Refining a minibinder against an ArsR family regulator

The target is an ArsR family transcriptional regulator from Thermoprotei, possibly a single domain of the full protein.

Target sequence: MRVLGKVERLRILALLRRRPMYVSEIARMLGMPYPLVHLHLKAMERVGLVESRYEMVTGARPHVRRYYRARDFRIVITPDLIARLAGGEGGEG

Starting binder, 78 residues: MSEIERLLEEYRRRGFLIATDVERLPSGRKRYDIAVSPYVYTEESRRRIRELLRELERRYRVVERYEEDGNVVVTLIE

Co-folded model of the target and the binder:
């Protein structure tokens, strides 16, 4: 559960439950710096909570964008889990 | 402080938010995942981010990079 020890990651997952999003969309909607959103998404992707796809954006400046979607997962939320996430003693953030 | 960390710190002082994640590979080499955004989104900030990318490509093996709305992500091996 250490990957969910950061409240920012729970906020990101809540957004992605609604629909897939680009990293910049998540950053804008949460008021969170893009680089931090990126790191959270990569950490969650490594453990299978989210997945990404590349999308080619064409036009005057062709480029590649990455968007994320939440994967199916089940998490049991208990008072003990909430205390661990909120306390941060074992999670260091 | 590593050479890459010193370069990134220089850009932080110049008005960029930079987050890094470092993973040691089985070979003993390091893989850096670097995300960069400017505090102010301008054509100049975009140019400066691209200068950073060129410096990184010159010094390291870049295995992935992409841009999104003036932000950049790069993965490289030291």

The site centers on a helical stretch of the target carrying Y34, P35, H38 and L39. Nearby lie V23 and S24 on another helix, and Y54, R65 and R66 on strands. The binder meets this surface mainly with its four strands. All structures and binding effects described here come from computation, and none from experiment.

Each variant makes one swap in the working design, the best sequence found up to that point, and is compared with it.

1. V73F replaces a valine on the binder's fourth strand that rests against target Y34 and H38. Predicted affinity decreases. The phenylalanine touches H38 but not Y34, the binder settles in a different position, and binder D33 loses its hydrogen bond to H38. The ring is probably too bulky for this spot, and the valine stays.

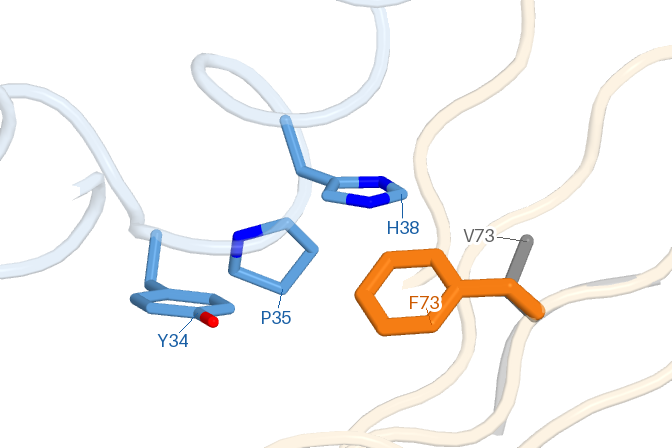
V73F beside target Y34, P35 and H38, with the old binder laid onto the new pose, the old side chain in gray, the new one in orange and target residues in blue. In every panel, a dashed line is a polar contact in that particular model; the text follows the consensus of the predictions, so the two can differ.

2. Y66R changes a tyrosine on the binder's third strand that lies against target Y54 and R66. The swap is expected to reduce affinity. The arginine only grazes Y54, the binder moves, and the hydrogen bonds from binder D33 to target H38 and from binder E64 to target Y54 disappear. A positive side chain is likely a poor neighbor for the target's R66, so the tyrosine remains.

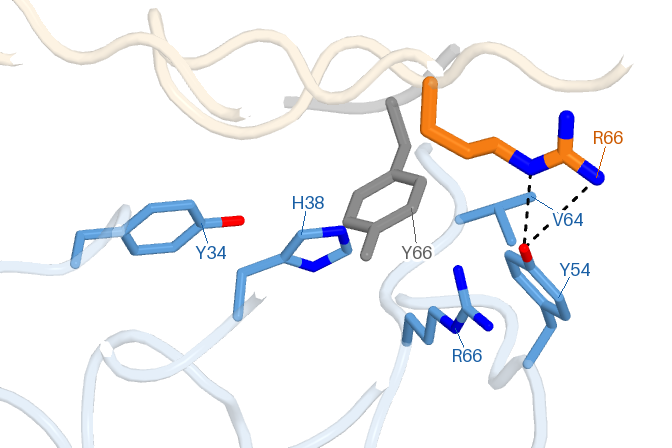
Y66R with target Y34, H38, Y54, V64 and R66.

3. Y66P puts proline in place of the same tyrosine, next to target Y54 and R66. Computed binding goes down sharply, and the variant is dropped. No reliable bound arrangement emerges, so there are no new contacts to read. Proline lacks a backbone NH and restricts the chain's geometry, which may distort the strand.

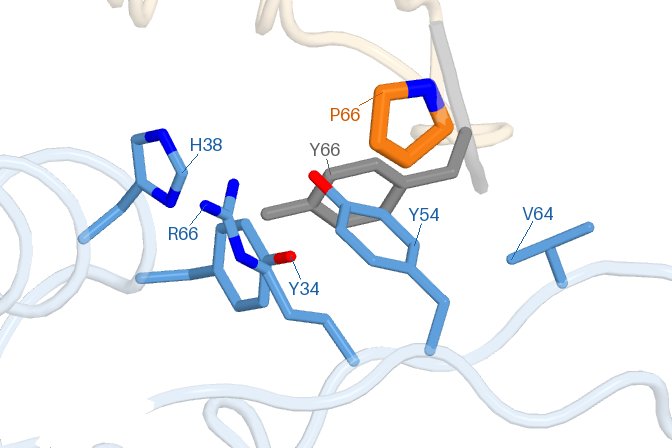
Y66P with target Y34, H38, Y54, V64 and R66.

4. E68D shortens an acidic side chain on the binder's third strand. The glutamate hydrogen-bonds to the target backbone at V23 and S24 and to the side chains of S24 and Y34, and also touches R65. The modelled interface improves. Aspartate gives up the Y34 hydrogen bond but keeps those to V23 and S24, while binder E67 gains a salt bridge to target R61 and contact with H63. The shorter side chain may draw the strand closer to the target. E68D enters the working design.

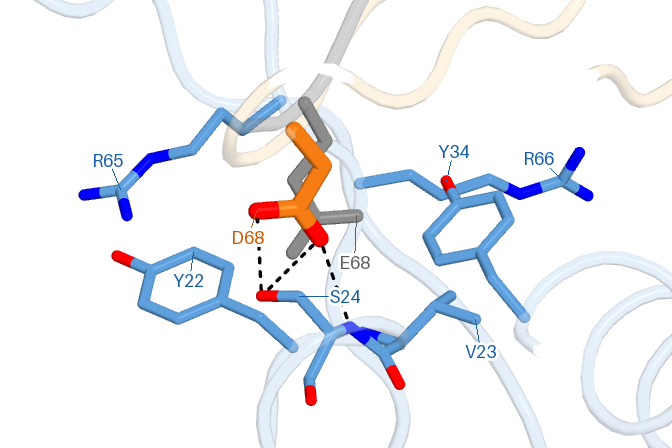
E68D among target Y22, V23, S24, Y34, R65 and R66.

5. V73D places a negative charge where the binder's valine makes nonpolar contact with target Y34 and H38. This swap is predicted to boost binding. The aspartate stays against H38, hydrogen-bonds to Y34 and forms a salt bridge with target R66. These gains apparently outweigh the losses, which include the contact between binder E64 and target Y54. A position holding a hydrophobic residue can still have polar partners within reach. V73D is carried forward.

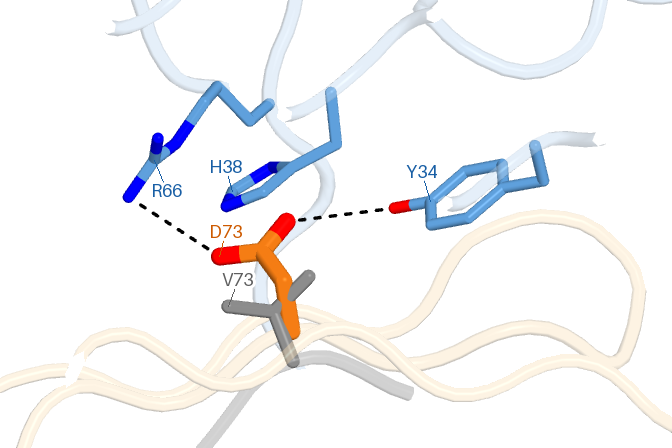
V73D next to target Y34, H38 and R66.

6. N71I exchanges an asparagine on the binder's fourth strand, which leans on target Y34, for a branched hydrophobic residue. Predicted affinity decreases steeply. Isoleucine reaches P35 and H38 as well as Y34, but the binder is displaced. Its D21 trades a salt bridge with target R46 for pairings with K6 and R9, and its D33 no longer hydrogen-bonds to H38. The added local contact seems to cost the overall fit, and the asparagine is retained.

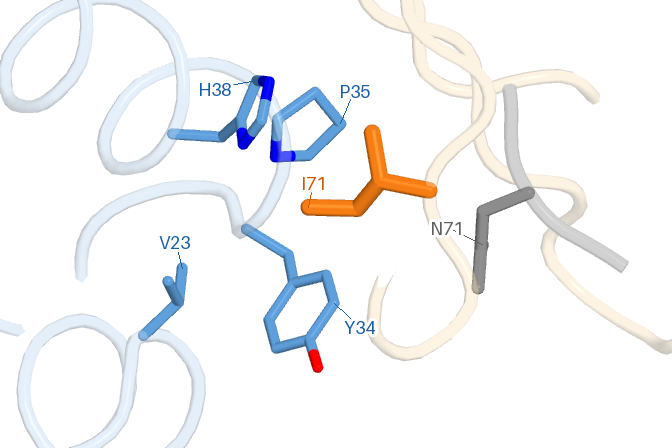
N71I near target V23, Y34, P35 and H38, with the old binder laid onto the new pose.

7. A35I enlarges an alanine on the binder's second strand that sits against target P35 and H38. The modelled interface deteriorates severely. The isoleucine touches Y34 and L39 too, yet binder L17 and A19 lose contact with target P33 and P35, respectively, and the hydrogen bond from binder D33 to H38 breaks. The larger side chain probably acts as a wedge between the sheet and the target helix. Alanine stays.

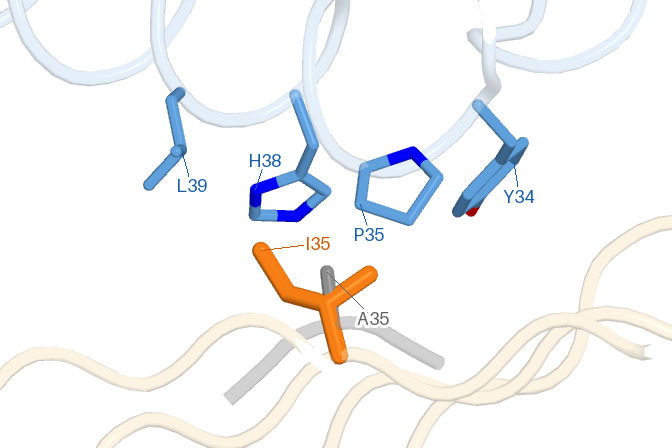
A35I with target Y34, P35, H38 and L39.

8. D33W swaps out the aspartate on the binder's second strand that hydrogen-bonds to target H38 and lies against H38 and K42. The change is expected to reduce affinity greatly and is not adopted. Tryptophan touches the same residues but makes no hydrogen bond to H38. A large aromatic surface appears to be no substitute for a small acidic group beside a histidine and a lysine.

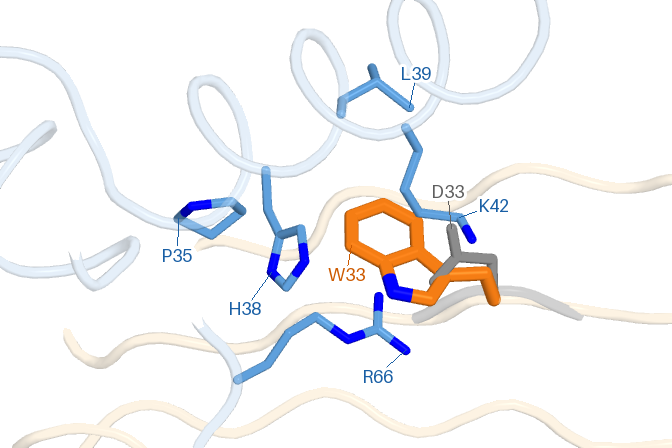
D33W with target P35, H38, L39, K42 and R66.

9. Y66N brings a small polar residue to the binder's third strand, where the tyrosine now rests on target V64 and R66. Computed binding goes up. The asparagine stays in contact with target R66 and hydrogen-bonds to its backbone and to Y34. Binder E64 switches its salt bridge from R66 to K42, and binder L17 eases away from target P33 and P35. A short neutral amide likely offers well-placed hydrogen bonds without arginine's charge or proline's backbone constraints. Y66N joins the working design.

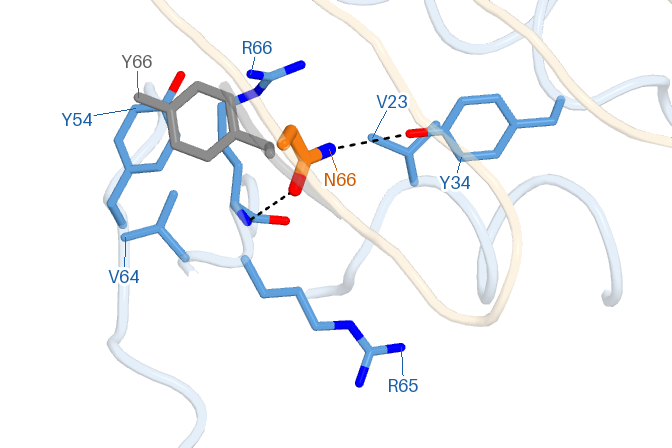
Y66N among target V23, Y34, Y54, V64, R65 and R66.

10. D68E restores the binder's original glutamate in these new surroundings. The aspartate it replaces hydrogen-bonds to target S24 and the backbone of V23 and S24, touches Y34, and forms a salt bridge with R65. The reversal is predicted to diminish binding. Glutamate keeps most of these interactions but loses the S24 backbone bond, and binder E67 loses its salt bridge to target R61. As in variant 4, the shorter acid seems to position the strand better, so aspartate stays.

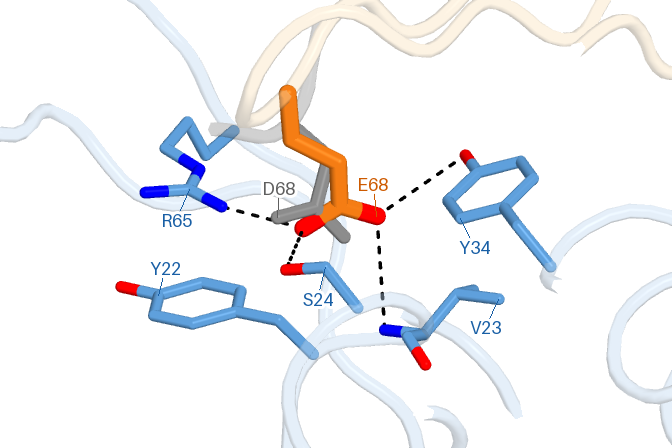
D68E among target Y22, V23, S24, Y34 and R65.

11. A35T introduces a hydroxyl group at the binder's alanine, which now touches target Y34, P35 and H38. Predicted affinity decreases by a wide margin. Threonine makes its own hydrogen bond to H38, but binder D33 loses touch with that histidine and binder A19 parts from P35. Like isoleucine, threonine branches close to the backbone, and the shared result suggests there is little room here. The working design keeps alanine.

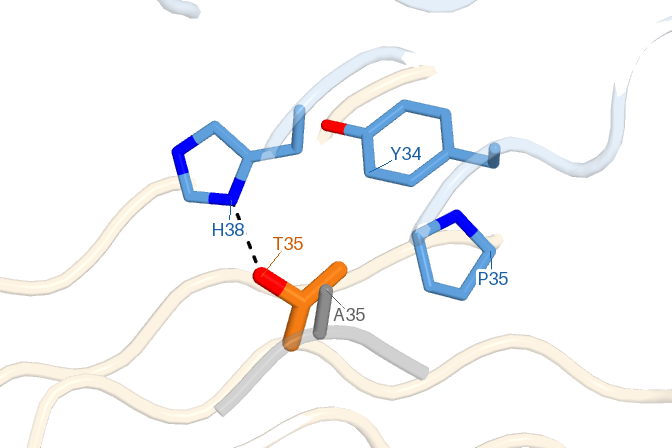
A35T beside target Y34, P35 and H38.

12. L17M alters a leucine on the binder's first strand that by now only brushes target P33 and P35. Computed binding is essentially unchanged. The flexible methionine settles against P33, but this contact at the rim of the interface seems to add little. With no clear gain, leucine remains.

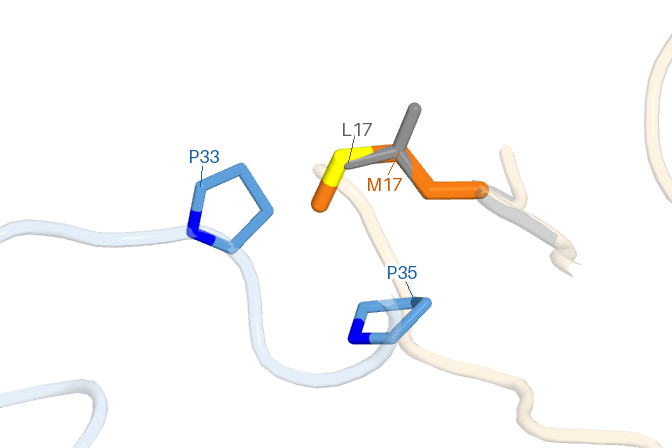
L17M near target P33 and P35.

13. D68K reverses the charge of the binder residue that hydrogen-bonds to target V23 and S24 and pairs with R65. The swap is expected to reduce affinity drastically and is discarded. The binder can no longer be placed on the target with confidence. Lysine cannot accept hydrogen bonds from backbone NH groups as a carboxylate does, and it would probably be repelled by R65.

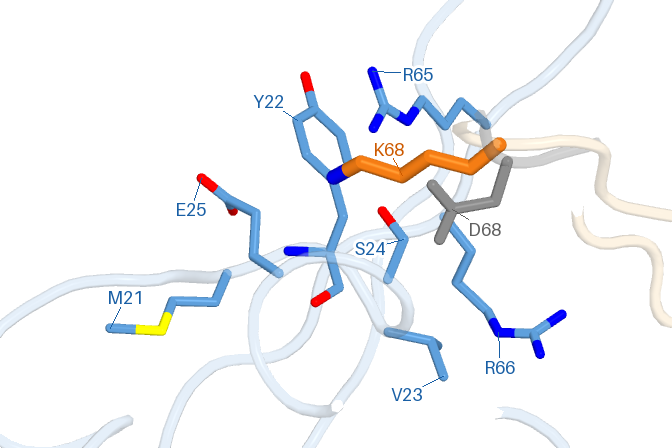
D68K with target M21, Y22, V23, S24, E25, R65 and R66, the variant laid onto the earlier design's pose.

14. A19G removes the methyl group with which the binder's first strand touches target P35 and L39. Predicted affinity holds about level. Glycine makes only faint contact with P35 and binder S37 loses touch with that proline, while binder L17 regains contact with target P33 and P35. The gains and losses may cancel, or this edge may simply matter little. Alanine is kept.

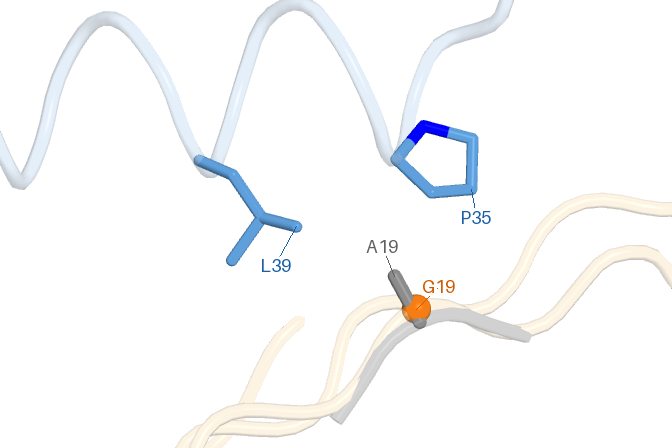
A19G near target P35 and L39.

15. D73E lengthens the binder's acid that hydrogen-bonds to target Y34, lies against H38 and forms a salt bridge with R66. The modelled interface deteriorates, so aspartate stays. Glutamate preserves all those interactions and adds a hydrogen bond to H38, while binder E64 moves its salt bridge from target K42 back to R66. The contacts do not readily explain the decline, though a longer side chain may be harder to hold in place.

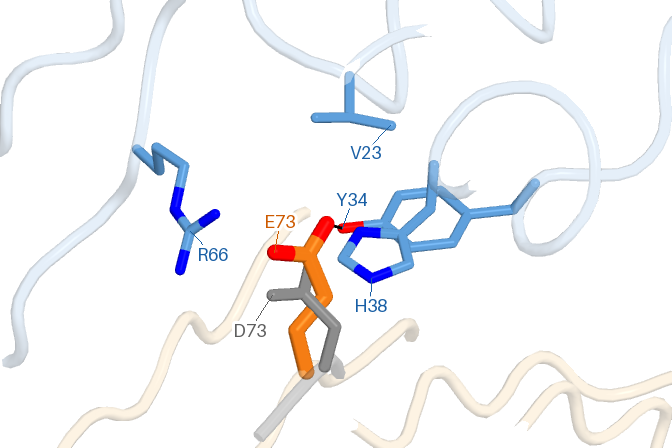
D73E with target V23, Y34, H38 and R66.

16. R50I replaces an arginine on the binder's second helix that lies against target R61, placing like charges close together. Computed binding goes down. Isoleucine makes no lasting contact with the target, and binder E64 loses its salt bridge to K42, although binder L17 gains contacts around target P35. The arginine's contact may be worth more than its repulsion costs, but the cause is uncertain. It stays in the working design.

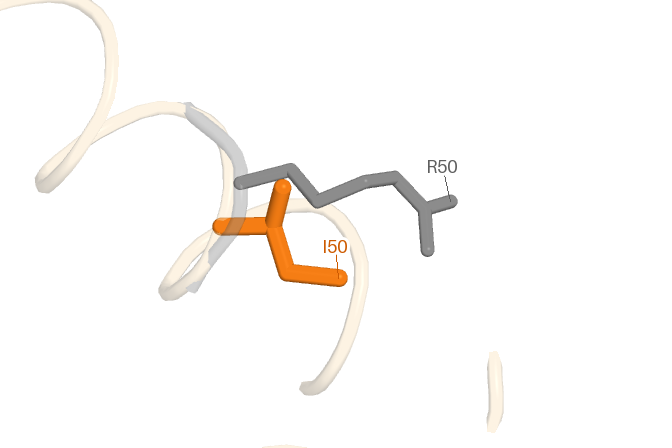
R50I, with the old binder laid onto the new pose and no target residue close enough to be drawn.

17. D73N neutralizes, at almost the same size, the binder aspartate that engages target Y34, H38 and R66. The swap is predicted to diminish binding substantially and is not kept. Asparagine hydrogen-bonds to Y34 and H38 but cannot form the salt bridge with R66. Binder N66 also loses its hydrogen bond to Y34, and binder E64 its pairing with K42. Since glutamate causes a smaller setback, charge appears to matter more here than exact length.

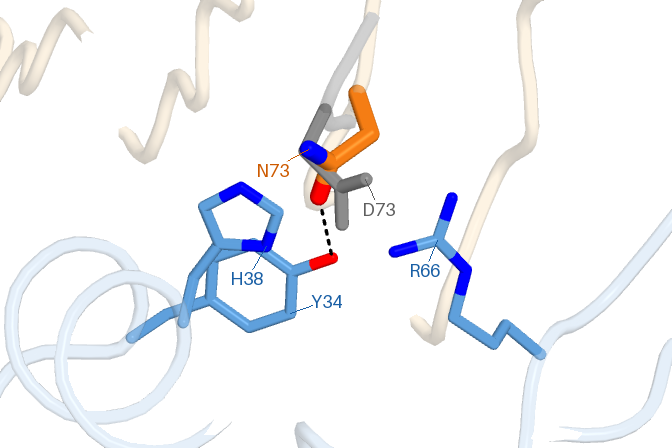
D73N next to target Y34, H38 and R66.

The best design overall is variant 9, which carries Y66N/E68D/V73D. Its modelled interface is confident, and its predicted binding is far better than that of the starting design.

Final sequence: MSEIERLLEEYRRRGFLIATDVERLPSGRKRYDIAVSPYVYTEESRRRIRELLRELERRYRVVERNEDDGNVDVTLIE

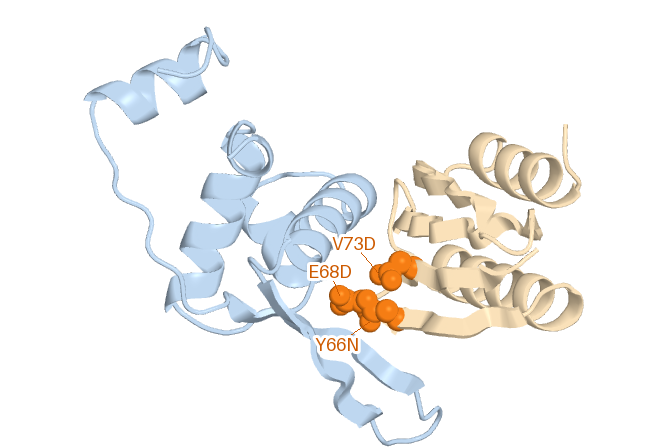
The whole final complex, with the target in pale blue, the binder in pale orange and the side chains that differ from the start as orange spheres.

For this target, the predictions favor short polar side chains on the binder's third and fourth strands. Binder position 68 does best with aspartate, which meets the target backbone at V23 and S24 and pairs with R65. Position 73 also favors aspartate, reaching target Y34 and R66. Glutamate is predicted to bind less well at both. At binder position 66, asparagine is favored for its hydrogen bonds to target Y34 and the R66 backbone.

Against the target helix, the predictions favor keeping alanine at binder position 35, asparagine at 71 and aspartate at 33. Every variant seen to lose that aspartate's hydrogen bond to target H38 has lower computed binding. Binder E64 and E67 provide salt bridges to target K42 and R61, though neither is tested directly. Arginine is preferred to isoleucine at binder position 50, while positions 17 and 19 tolerate the modest swaps tried.

The predictions argue against bulky or branched replacements at binder positions 33, 35 and 71, an aromatic ring or loss of charge at 73, positive charge at 66 or 68, and proline at 66. Extra contacts at one residue are expected to help only when the surrounding interface keeps its fit.